Nanobody Recognition of a Multi-Ubiquitin Domain-Containing Protein

Target, a multi-ubiquitin domain-containing protein from Pseudomonadota: MHNENAKNPELFVDNEPYQWPEGIITEAQLRQLASVPAGVSIFQKVPGRPDREVLPGTTVDLSRPGPERFSTQAVGSQAG

Starting nanobody binder, numbered sequentially along the chain: QVKLEESGGGLVQAGGSLRLSCAASGSLSSSTFMGWFRQAPGKEREFVADIALFNGATYYADSVKGRFTIYRDNYKNTVYLQMNSLKPEDTAVYYCNAVDKRTGGSYWGQGTQVTVSS

Structure prediction before any mutation:
């Protein structure tokens, strides 16, 4: 007995919640969903790990493990 | 409650290989990343590699990319770190870590020593 609606994971970008209907999101879809401007990097946040950049042309798996958390950052701002 | 037990550490010559294992007991959620950190004496603990338990996606620190491979056993909660082309600077205590990204709950093993002689 599987509830297919349980496959619509919630995600956060800069602490704002979003819904996505599929178990995979591309970098381009994520950028559009959260209105991330060109030239701003997107990072996947994992507690207890370094942030991992979501590069153009890549995907992030959203199925079943719970909400994914992302942050945004202008290129070079971490040096700052 | 999760308990992590590392094994496979030892002494090896530069250019050699070792395989570390981390066996997890207890319930792990599909939200779990399992992997490895290392700490050399007098240095900060640093991330080495991990694998997402749900889909097997891997991530590596730049310093080990191309030399180390992380993978999981399909039939048990065990993660392996294959370390090839070892260098003296890889000498450290290697710690298994599991983190549940949903809750932030984090578990550490006791560590296994890897020593690479020149």
């Amino acid at each position: 007995m599987h509830n297919e609606n349980a496959k619509n994971p919630e995600l956060f970008v800069d602490n704002e919640p979003y819904q996505w209907p599929e178990g995979i999101i591309t970098e381009a879809q994520l950028r559009q969903l959260a209105s991330v401007p060109a030239g701003v990097s997107i990072f996947q946040k994992v507690p207890g790990r370094p942030d991992r950049e979501v590069l153009p042309g890549t995907t992030v798996d959203l199925s079943r493990p719970g909400p994914e958390r992302f942050s945004t950052q202008a290129v070079g701002s971490q040096a700052g | 409650q999760v308990k992590l037990e590392e094994s496979g550490g030892g002494l090896v010559q530069a250019g050699g290989s070792l395989r570390l294992s981390c066996a997890a007991s207890g319930s792990l959620s599909s939200s779990t990343f399992m992997g490895w950190f290392r700490q050399a004496p007098g240095k900060e603990r640093e991330f080495v590699a991990d694998i997402a338990l749900f889909n097997g996606a891997t991530y590596y620190a730049d310093s080990v990319k191309g030399r180390f491979t992380i993978y999981r056993d399909n039939y048990k909660n065990t993660v392996y770190l294959q370390m090839n082309s070892l260098k003296p600077e890889d000498t450290a205590v290697y710690y298994c870590n599991a983190v549940d990204k949903r809750t932030g709950g984090s578990y550490w093993g006791q560590g296994t020593q890897v020593t690479v002689s020149s």

All structures and all statements about binding below come from computed predictions of the interface, not from measurement.

1. The first template was the starting nanobody. Our model suggested that N97V and G104S, made together in its CDR3, hindered recognition of the target. One replacement exchanged a polar amide for a branched hydrocarbon, and the other added a side chain to a flexible glycine. Neither template nor variant could be placed on the target with confidence, so no contact explained the decline. Both replacements were discarded.

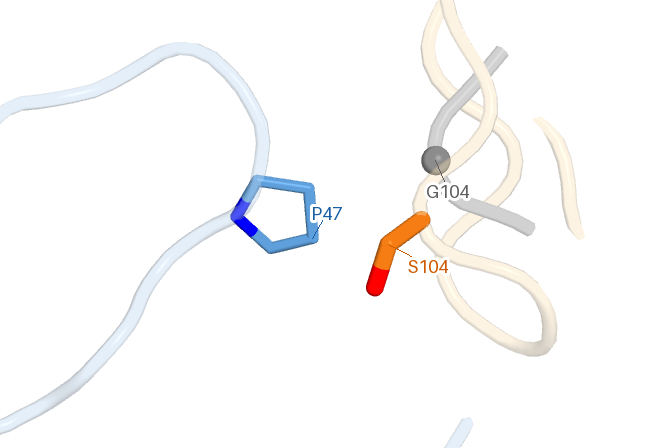
G104S near target P47, with the old side chain in gray, the new one in orange and the target's residues in blue. Dashes in these pictures mark polar contacts in a single prediction; only those that persist from model to model count as bonds in the text.

2. D50G, in CDR2, was likely a setback. It removed a negative charge along with the entire side chain and gave the backbone more freedom. The binding mode remained uncertain, leaving no way to tell which change mattered. The template kept D50.

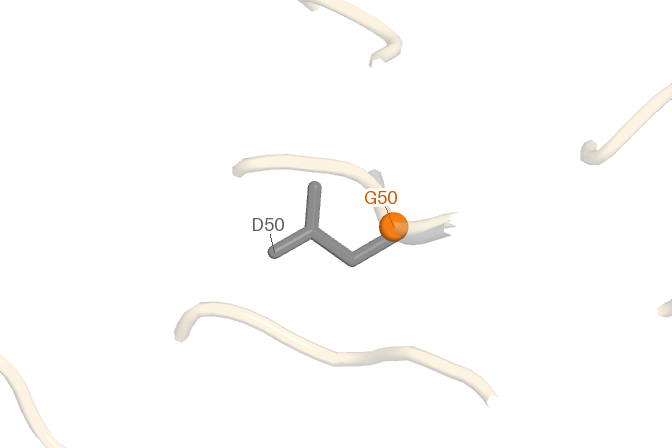
D50G, with the old binder superimposed on the new pose and no target residue near enough to be drawn.

3. When D50S was introduced instead, binding to the target was predicted to weaken. Serine retained a small polar group but lacked the charge. Again there was no reliable model of the complex, although the two results together hinted that the aspartate's carboxylate was useful. The template was unchanged.

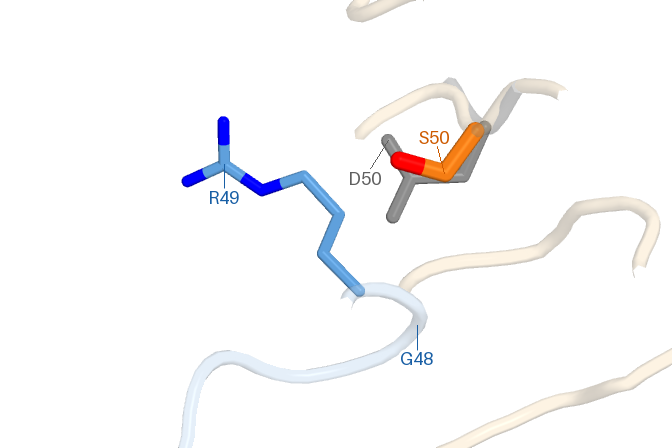
D50S near target G48 and R49, with the old binder superimposed on the new pose.

4. With M34I, in CDR1, the binder was expected to bind the target about as tightly as before. This was a conservative exchange of hydrophobic residues at a position that usually faces a nanobody's core. The orientation on the target was still unresolved, and the replacement was not adopted.

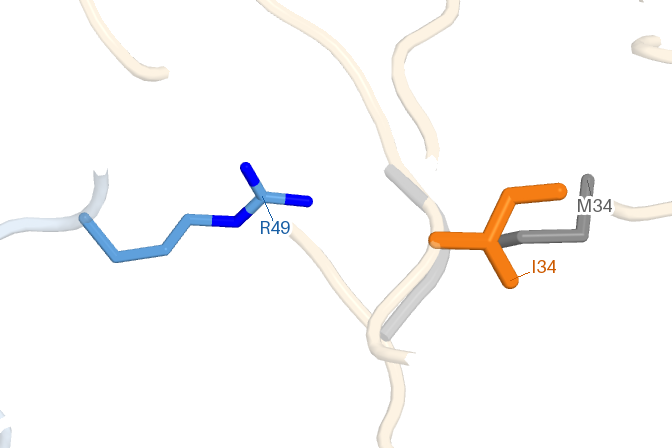
M34I and target R49, with the old binder superimposed on the new pose.

5. For F33I in CDR1 combined with D50N in CDR2, the computed effect on binding was unfavorable. Isoleucine removed an aromatic ring, while asparagine kept the shape of aspartate without its charge. With simultaneous changes and no dependable pose, neither could be blamed alone. The template retained F33 and D50.

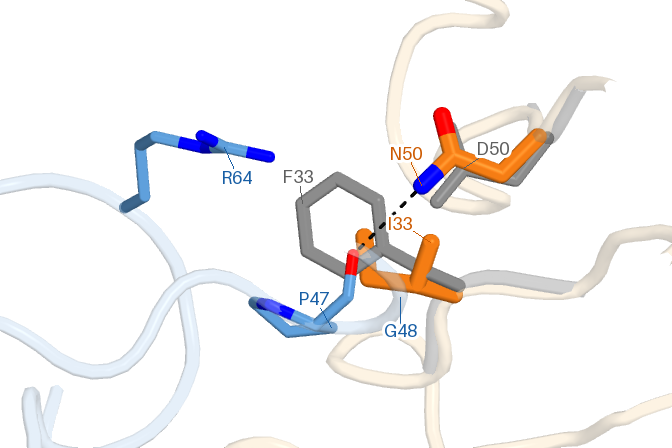
F33I and D50N with target P47, G48 and R64, the old binder being superimposed on the new pose.

6. The model suggested that G35Q in CDR1, together with D50E, impaired recognition of the target. Glutamate preserved the negative charge on a longer arm, and glutamine added bulk where there had been none. Either might have been poorly accommodated, but the structures were too uncertain to say. Neither was kept.

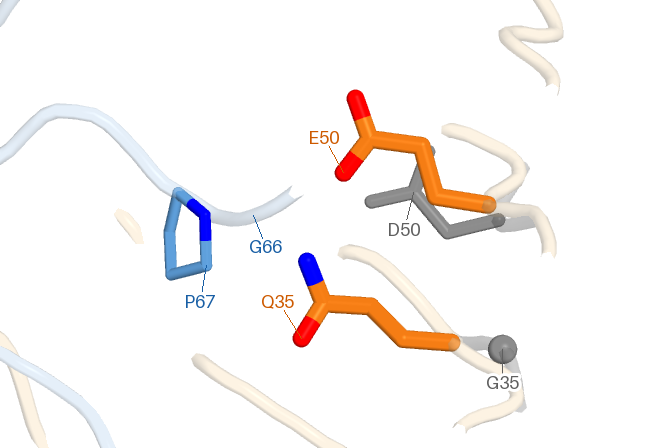
D50E and G35Q with target G66 and P67, the old binder being superimposed on the new pose.

7. The pairing of S31I in CDR1 with S106Q in CDR3 was likely an improvement. For the first time the binder took up a credible position on the target. Its I31 grazed target R64, and its Q106 lay lightly against target P47, G48 and R49, so the two residues reached separate loops. Such faint contacts did not account for the gain, and the contribution of each replacement was unknown. This variant became the template.

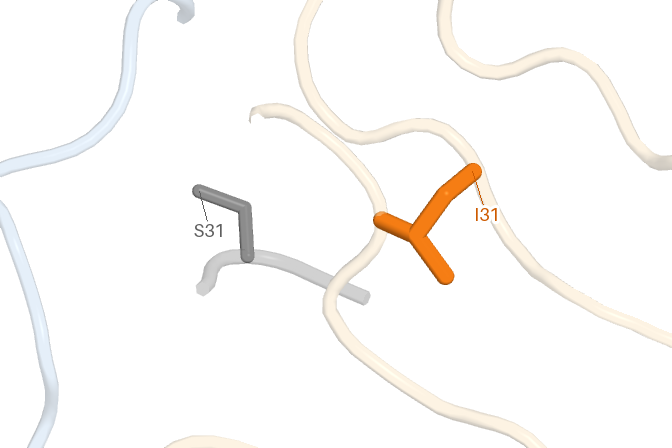
S31I, with the old binder superimposed on the new pose and no target residue within drawing range.

8. When F33E and D50W were introduced together, binding was predicted to weaken sharply. In the template, binder F33 rested on target V46, while binder D50 lay against target R49 and formed salt bridges with both R49 and R52. The variant put a charge where a ring had covered a hydrophobic residue, and a bulky neutral ring where a carboxylate had paired with arginines. Either mismatch could have explained why it no longer docked reliably. The salt bridges also offered a plausible reason, in hindsight, for the poor showing of glycine and serine at position 50. The template stood.

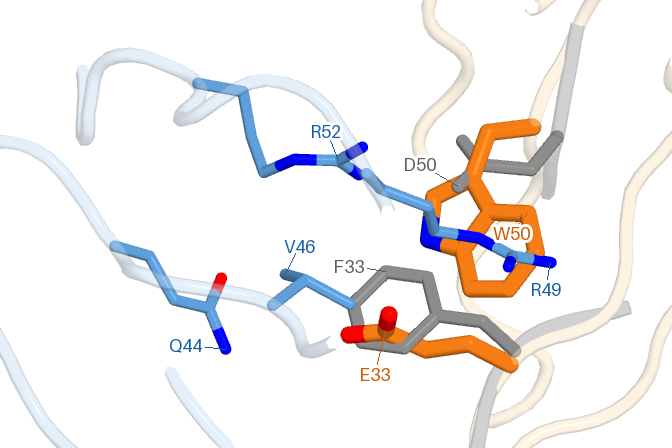
F33E and D50W with target Q44, V46, R49 and R52, the variant being superimposed on the earlier design's pose.

9. With S30G in CDR1, F54Q and Y59R in CDR2, and V99T in CDR3, the binder was expected to bind far less tightly. In the template, S30 had only brushed target R64, but the other residues made firmer contacts: F54 with target I24 and D61, Y59 with target P50 and R52, and V99 with target V46, P47 and R49. The variant had no well-defined pose. An arginine at position 59 may have been repelled by target R52, and a threonine at 99 may have suited the nonpolar valine and proline poorly, but the effects could not be separated. All four replacements were dropped.

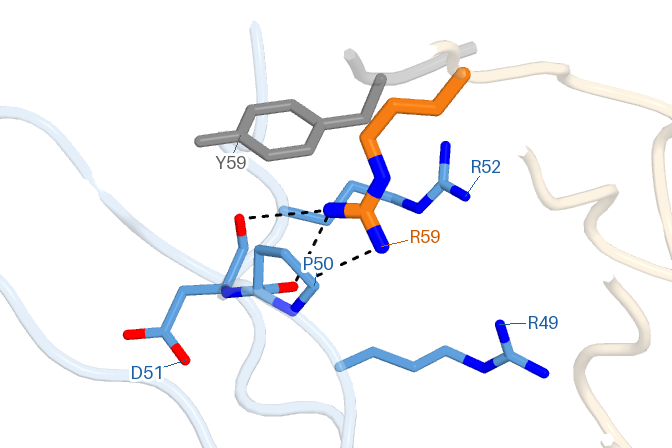
Y59R beside target R49, P50, D51 and R52.

10. For S30G combined with K101G in CDR3, the computed effect on binding was unfavorable. The template's K101 ran along the target from R64 through P65, G66 and P67 to E68, hydrogen bonding to the backbone of R64 and forming a salt bridge with E68. Glycine could supply none of these side-chain contacts, and the pose became uncertain. Since binder S30 made only marginal contact, loss of the lysine seemed the likelier cause, although it was not tested alone. The template was retained.

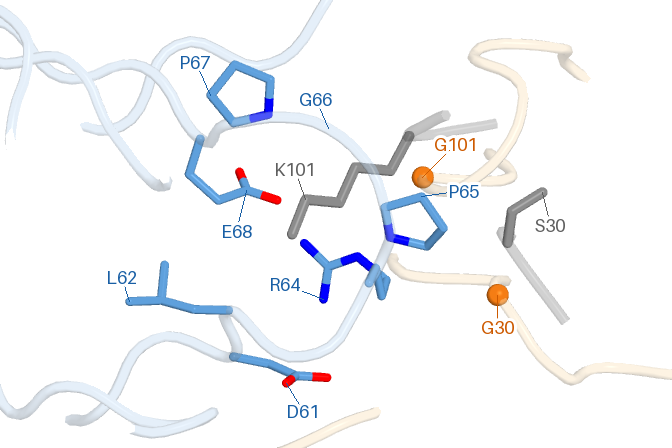
K101G and S30G with target D61, L62 and the stretch from R64 to E68.

11. Our model suggested that T32N, in CDR1, enhanced recognition of the target. The threonine had pressed against target R64, whereas the asparagine made only glancing contact with R64 and E68. Elsewhere, the backbone of binder R102 gained a hydrogen bond to the backbone of target P65. The benefit may therefore have been indirect, with the change in CDR1 allowing CDR3 to settle against the target loop. N32 joined the template.

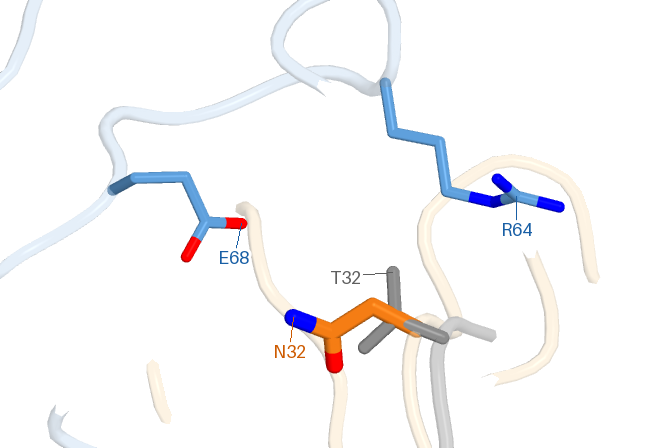
T32N beside target R64 and E68.

12. F54G, in CDR2, was likely an improvement. The phenylalanine had packed against target I24 and D61, and the glycine only skimmed D61 and R64. The surroundings rearranged: the backbone of binder L53 gained a hydrogen bond to target R64, while the bonds from binder K101 to the D61 backbone and from binder R102 to the P65 backbone disappeared. Binder R72 also came near the like charge of target R64. These mixed changes did not clearly explain the result, but removing the ring may have let the CDR2 backbone approach the target more closely. G54 was carried forward.

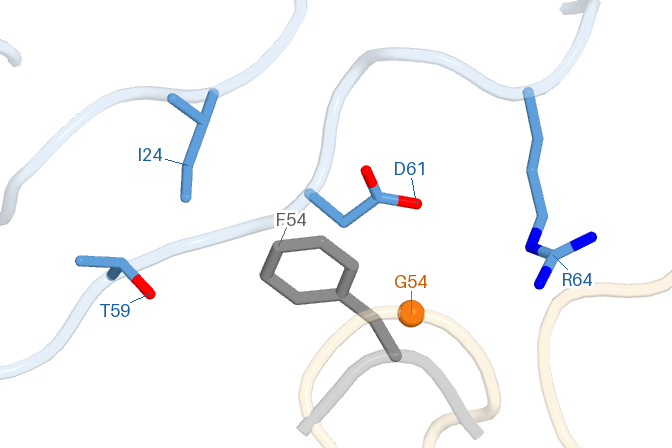
F54G with target I24, T59, D61 and R64.

13. When G104E was introduced into CDR3, binding to the target was predicted to improve. The glycine had made scant contact with target P47. The glutamate reached R69, on a strand of the target, lying against it and forming a salt bridge. The backbone hydrogen bond between binder R102 and target P65 also returned. The gain probably came from supplying a complementary charge to another target arginine, something the serine tried in variant 1 could not have done. E104 entered the template.

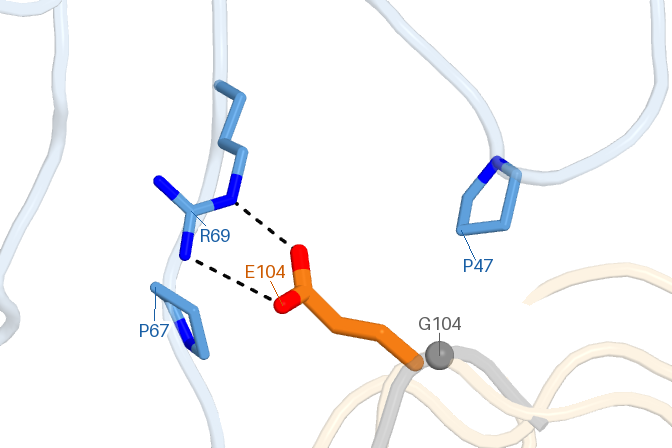
G104E with target P47, P67 and R69.

14. With N55R, in CDR2, the binder was expected to bind the target less tightly. The asparagine had hydrogen bonded to the backbone of target T59, in a strand. The longer arginine lost that bond and lay against target I24 instead. A short amide apparently fitted the strand well, and contact between a charged side chain and an isoleucine seemed poor compensation. The template kept N55.

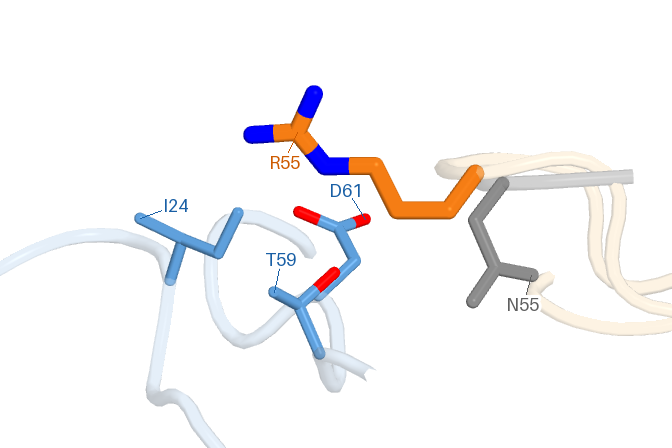
N55R with target I24, T59 and D61.

15. For F33L, in CDR1, the computed effect on binding was strongly unfavorable. The phenylalanine had packed against target Q44 and V46, while leucine made only tenuous contact with V46, R49 and R52. The losses spread to all the CDRs: binder N55 gave up its hydrogen bond to the target T59 backbone, binder Y59 its packing against target P50, and binder V99 its packing against target V46. Hydrophobicity alone was evidently insufficient, and the broad, flat ring probably helped seat the whole binder. This reading was consistent with variants 5 and 8, which also lacked the ring. L33 was discarded.

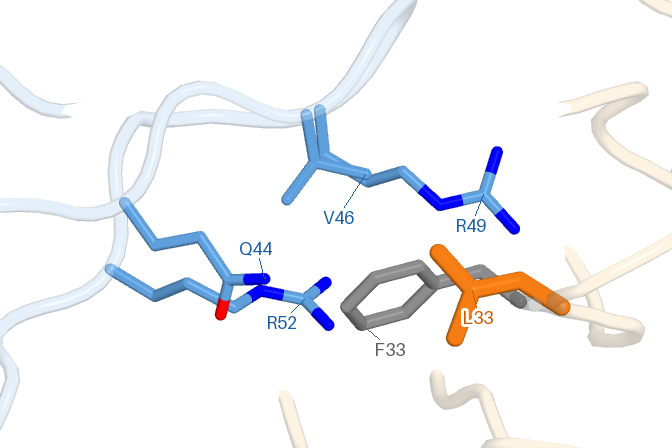
F33L with target Q44, V46, R49 and R52.

16. The model suggested that S29D and F33Y in CDR1, A57N in CDR2 and K101L in CDR3 jointly enhanced recognition of the target. Binder D29, like the serine before it, only brushed target R64 and P65. Y33 kept a ring against target V46, also packed against E68, and used its hydroxyl to hydrogen bond with Q44 and E68. Where alanine had made no lasting contact, N57 hydrogen bonded to both the backbone and the side chain of target T59. L101 gave up the lysine's hydrogen bond to the R64 backbone and its salt bridge with E68, but packed against target P47, G66 and E68. A positive charge there was thus dispensable in this setting, perhaps because Y33 now provided E68 with a polar partner. Elsewhere, the backbone of binder L28 gained a hydrogen bond to target R64, binder N32 gained one to the target P65 backbone, and framework residue F37 met target G48. Binder S30 and Y59 lost their packing against target P65 and P50, respectively, and binder N55 lost its bond to the T59 backbone. No single replacement could be credited, and all four passed into the template.

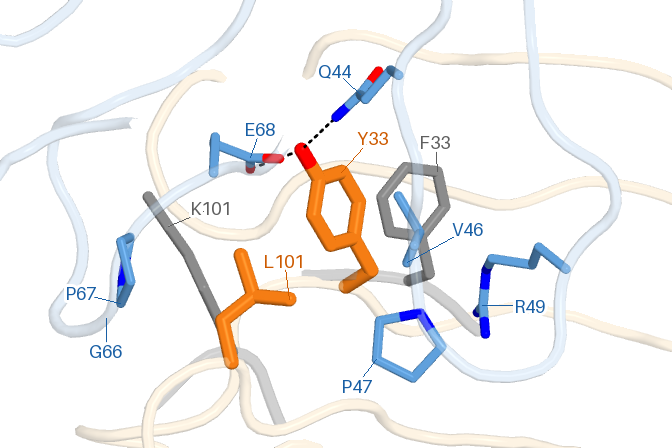
K101L and F33Y with target Q44, V46, P47, R49, G66, P67 and E68.

17. The combination of I31V in CDR1 and G54Y in CDR2 was likely a major setback. Binder V31 preserved the hydrogen bond that the I31 backbone had made to target R64. Binder G54 had bonded through its backbone to target D61, and the tyrosine exchanged this for packing against D61, S63 and R64. Binder N55 lost its contact with D61, and N57 its hydrogen bonds to target T59. Although it was not tested alone, the large ring probably pushed CDR2 away from the target strand, in keeping with the benefit of removing phenylalanine in variant 12. The template was left unchanged.

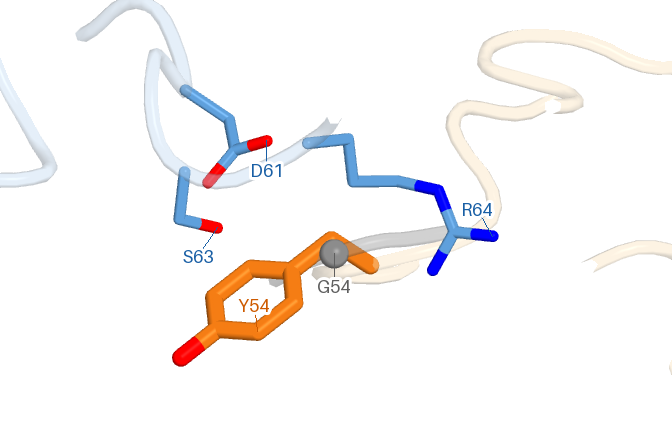
G54Y with target D61, S63 and R64.

The best design was variant 16, which carried S29D, S31I, T32N, F33Y, F54G, A57N, K101L, G104E and S106Q. It had a confidently modelled interface and was predicted to bind far better than the starting nanobody.

Final sequence: QVKLEESGGGLVQAGGSLRLSCAASGSLDSINYMGWFRQAPGKEREFVADIALGNGNTYYADSVKGRFTIYRDNYKNTVYLQMNSLKPEDTAVYYCNAVDLRTEGQYWGQGTQVTVSS

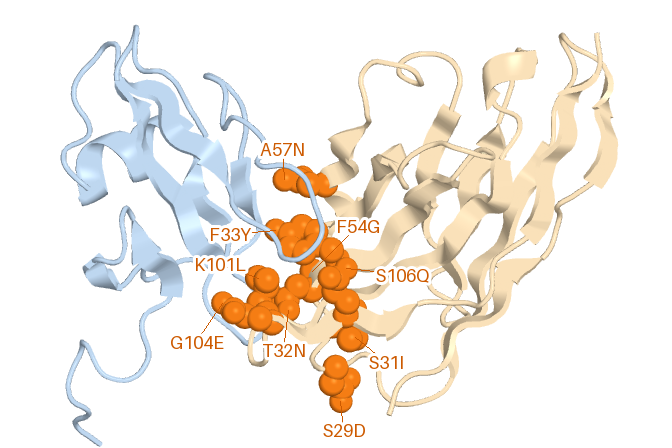
The final complex, with the target in pale blue, the binder in pale orange and the side chains that differ from the start as orange spheres.

The predictions favored a binder that met the target's arginines with acidic side chains: D50 for target R49 and R52, and E104 for target R69. At binder position 33 they favored an aromatic ring over target V46, and in the best design this was a tyrosine that also hydrogen bonded to target Q44 and E68. Nonpolar V99 and L101 covered target P47 and the residues around it. Binder F37, F47 and Y59 lined the target stretch from G48 to R52, where binder N97 added a hydrogen bond to R49.

Along the target strand bearing T59 and D61, the predictions favored a close-fitting CDR2, with glycine at position 54 and short amides at 55 and 57. CDR1 held target R64 through the backbones of L28 and I31, and the P65 backbone through N32, while binder R102 rested on target P65 and G66. The changes to avoid, by these predictions, were neutralizing D50, removing the ring at 33, placing a bulky residue at 54 and putting arginine at 55. Glycine at 101 and arginine at 59 were also suspect, though each was tried only alongside other replacements.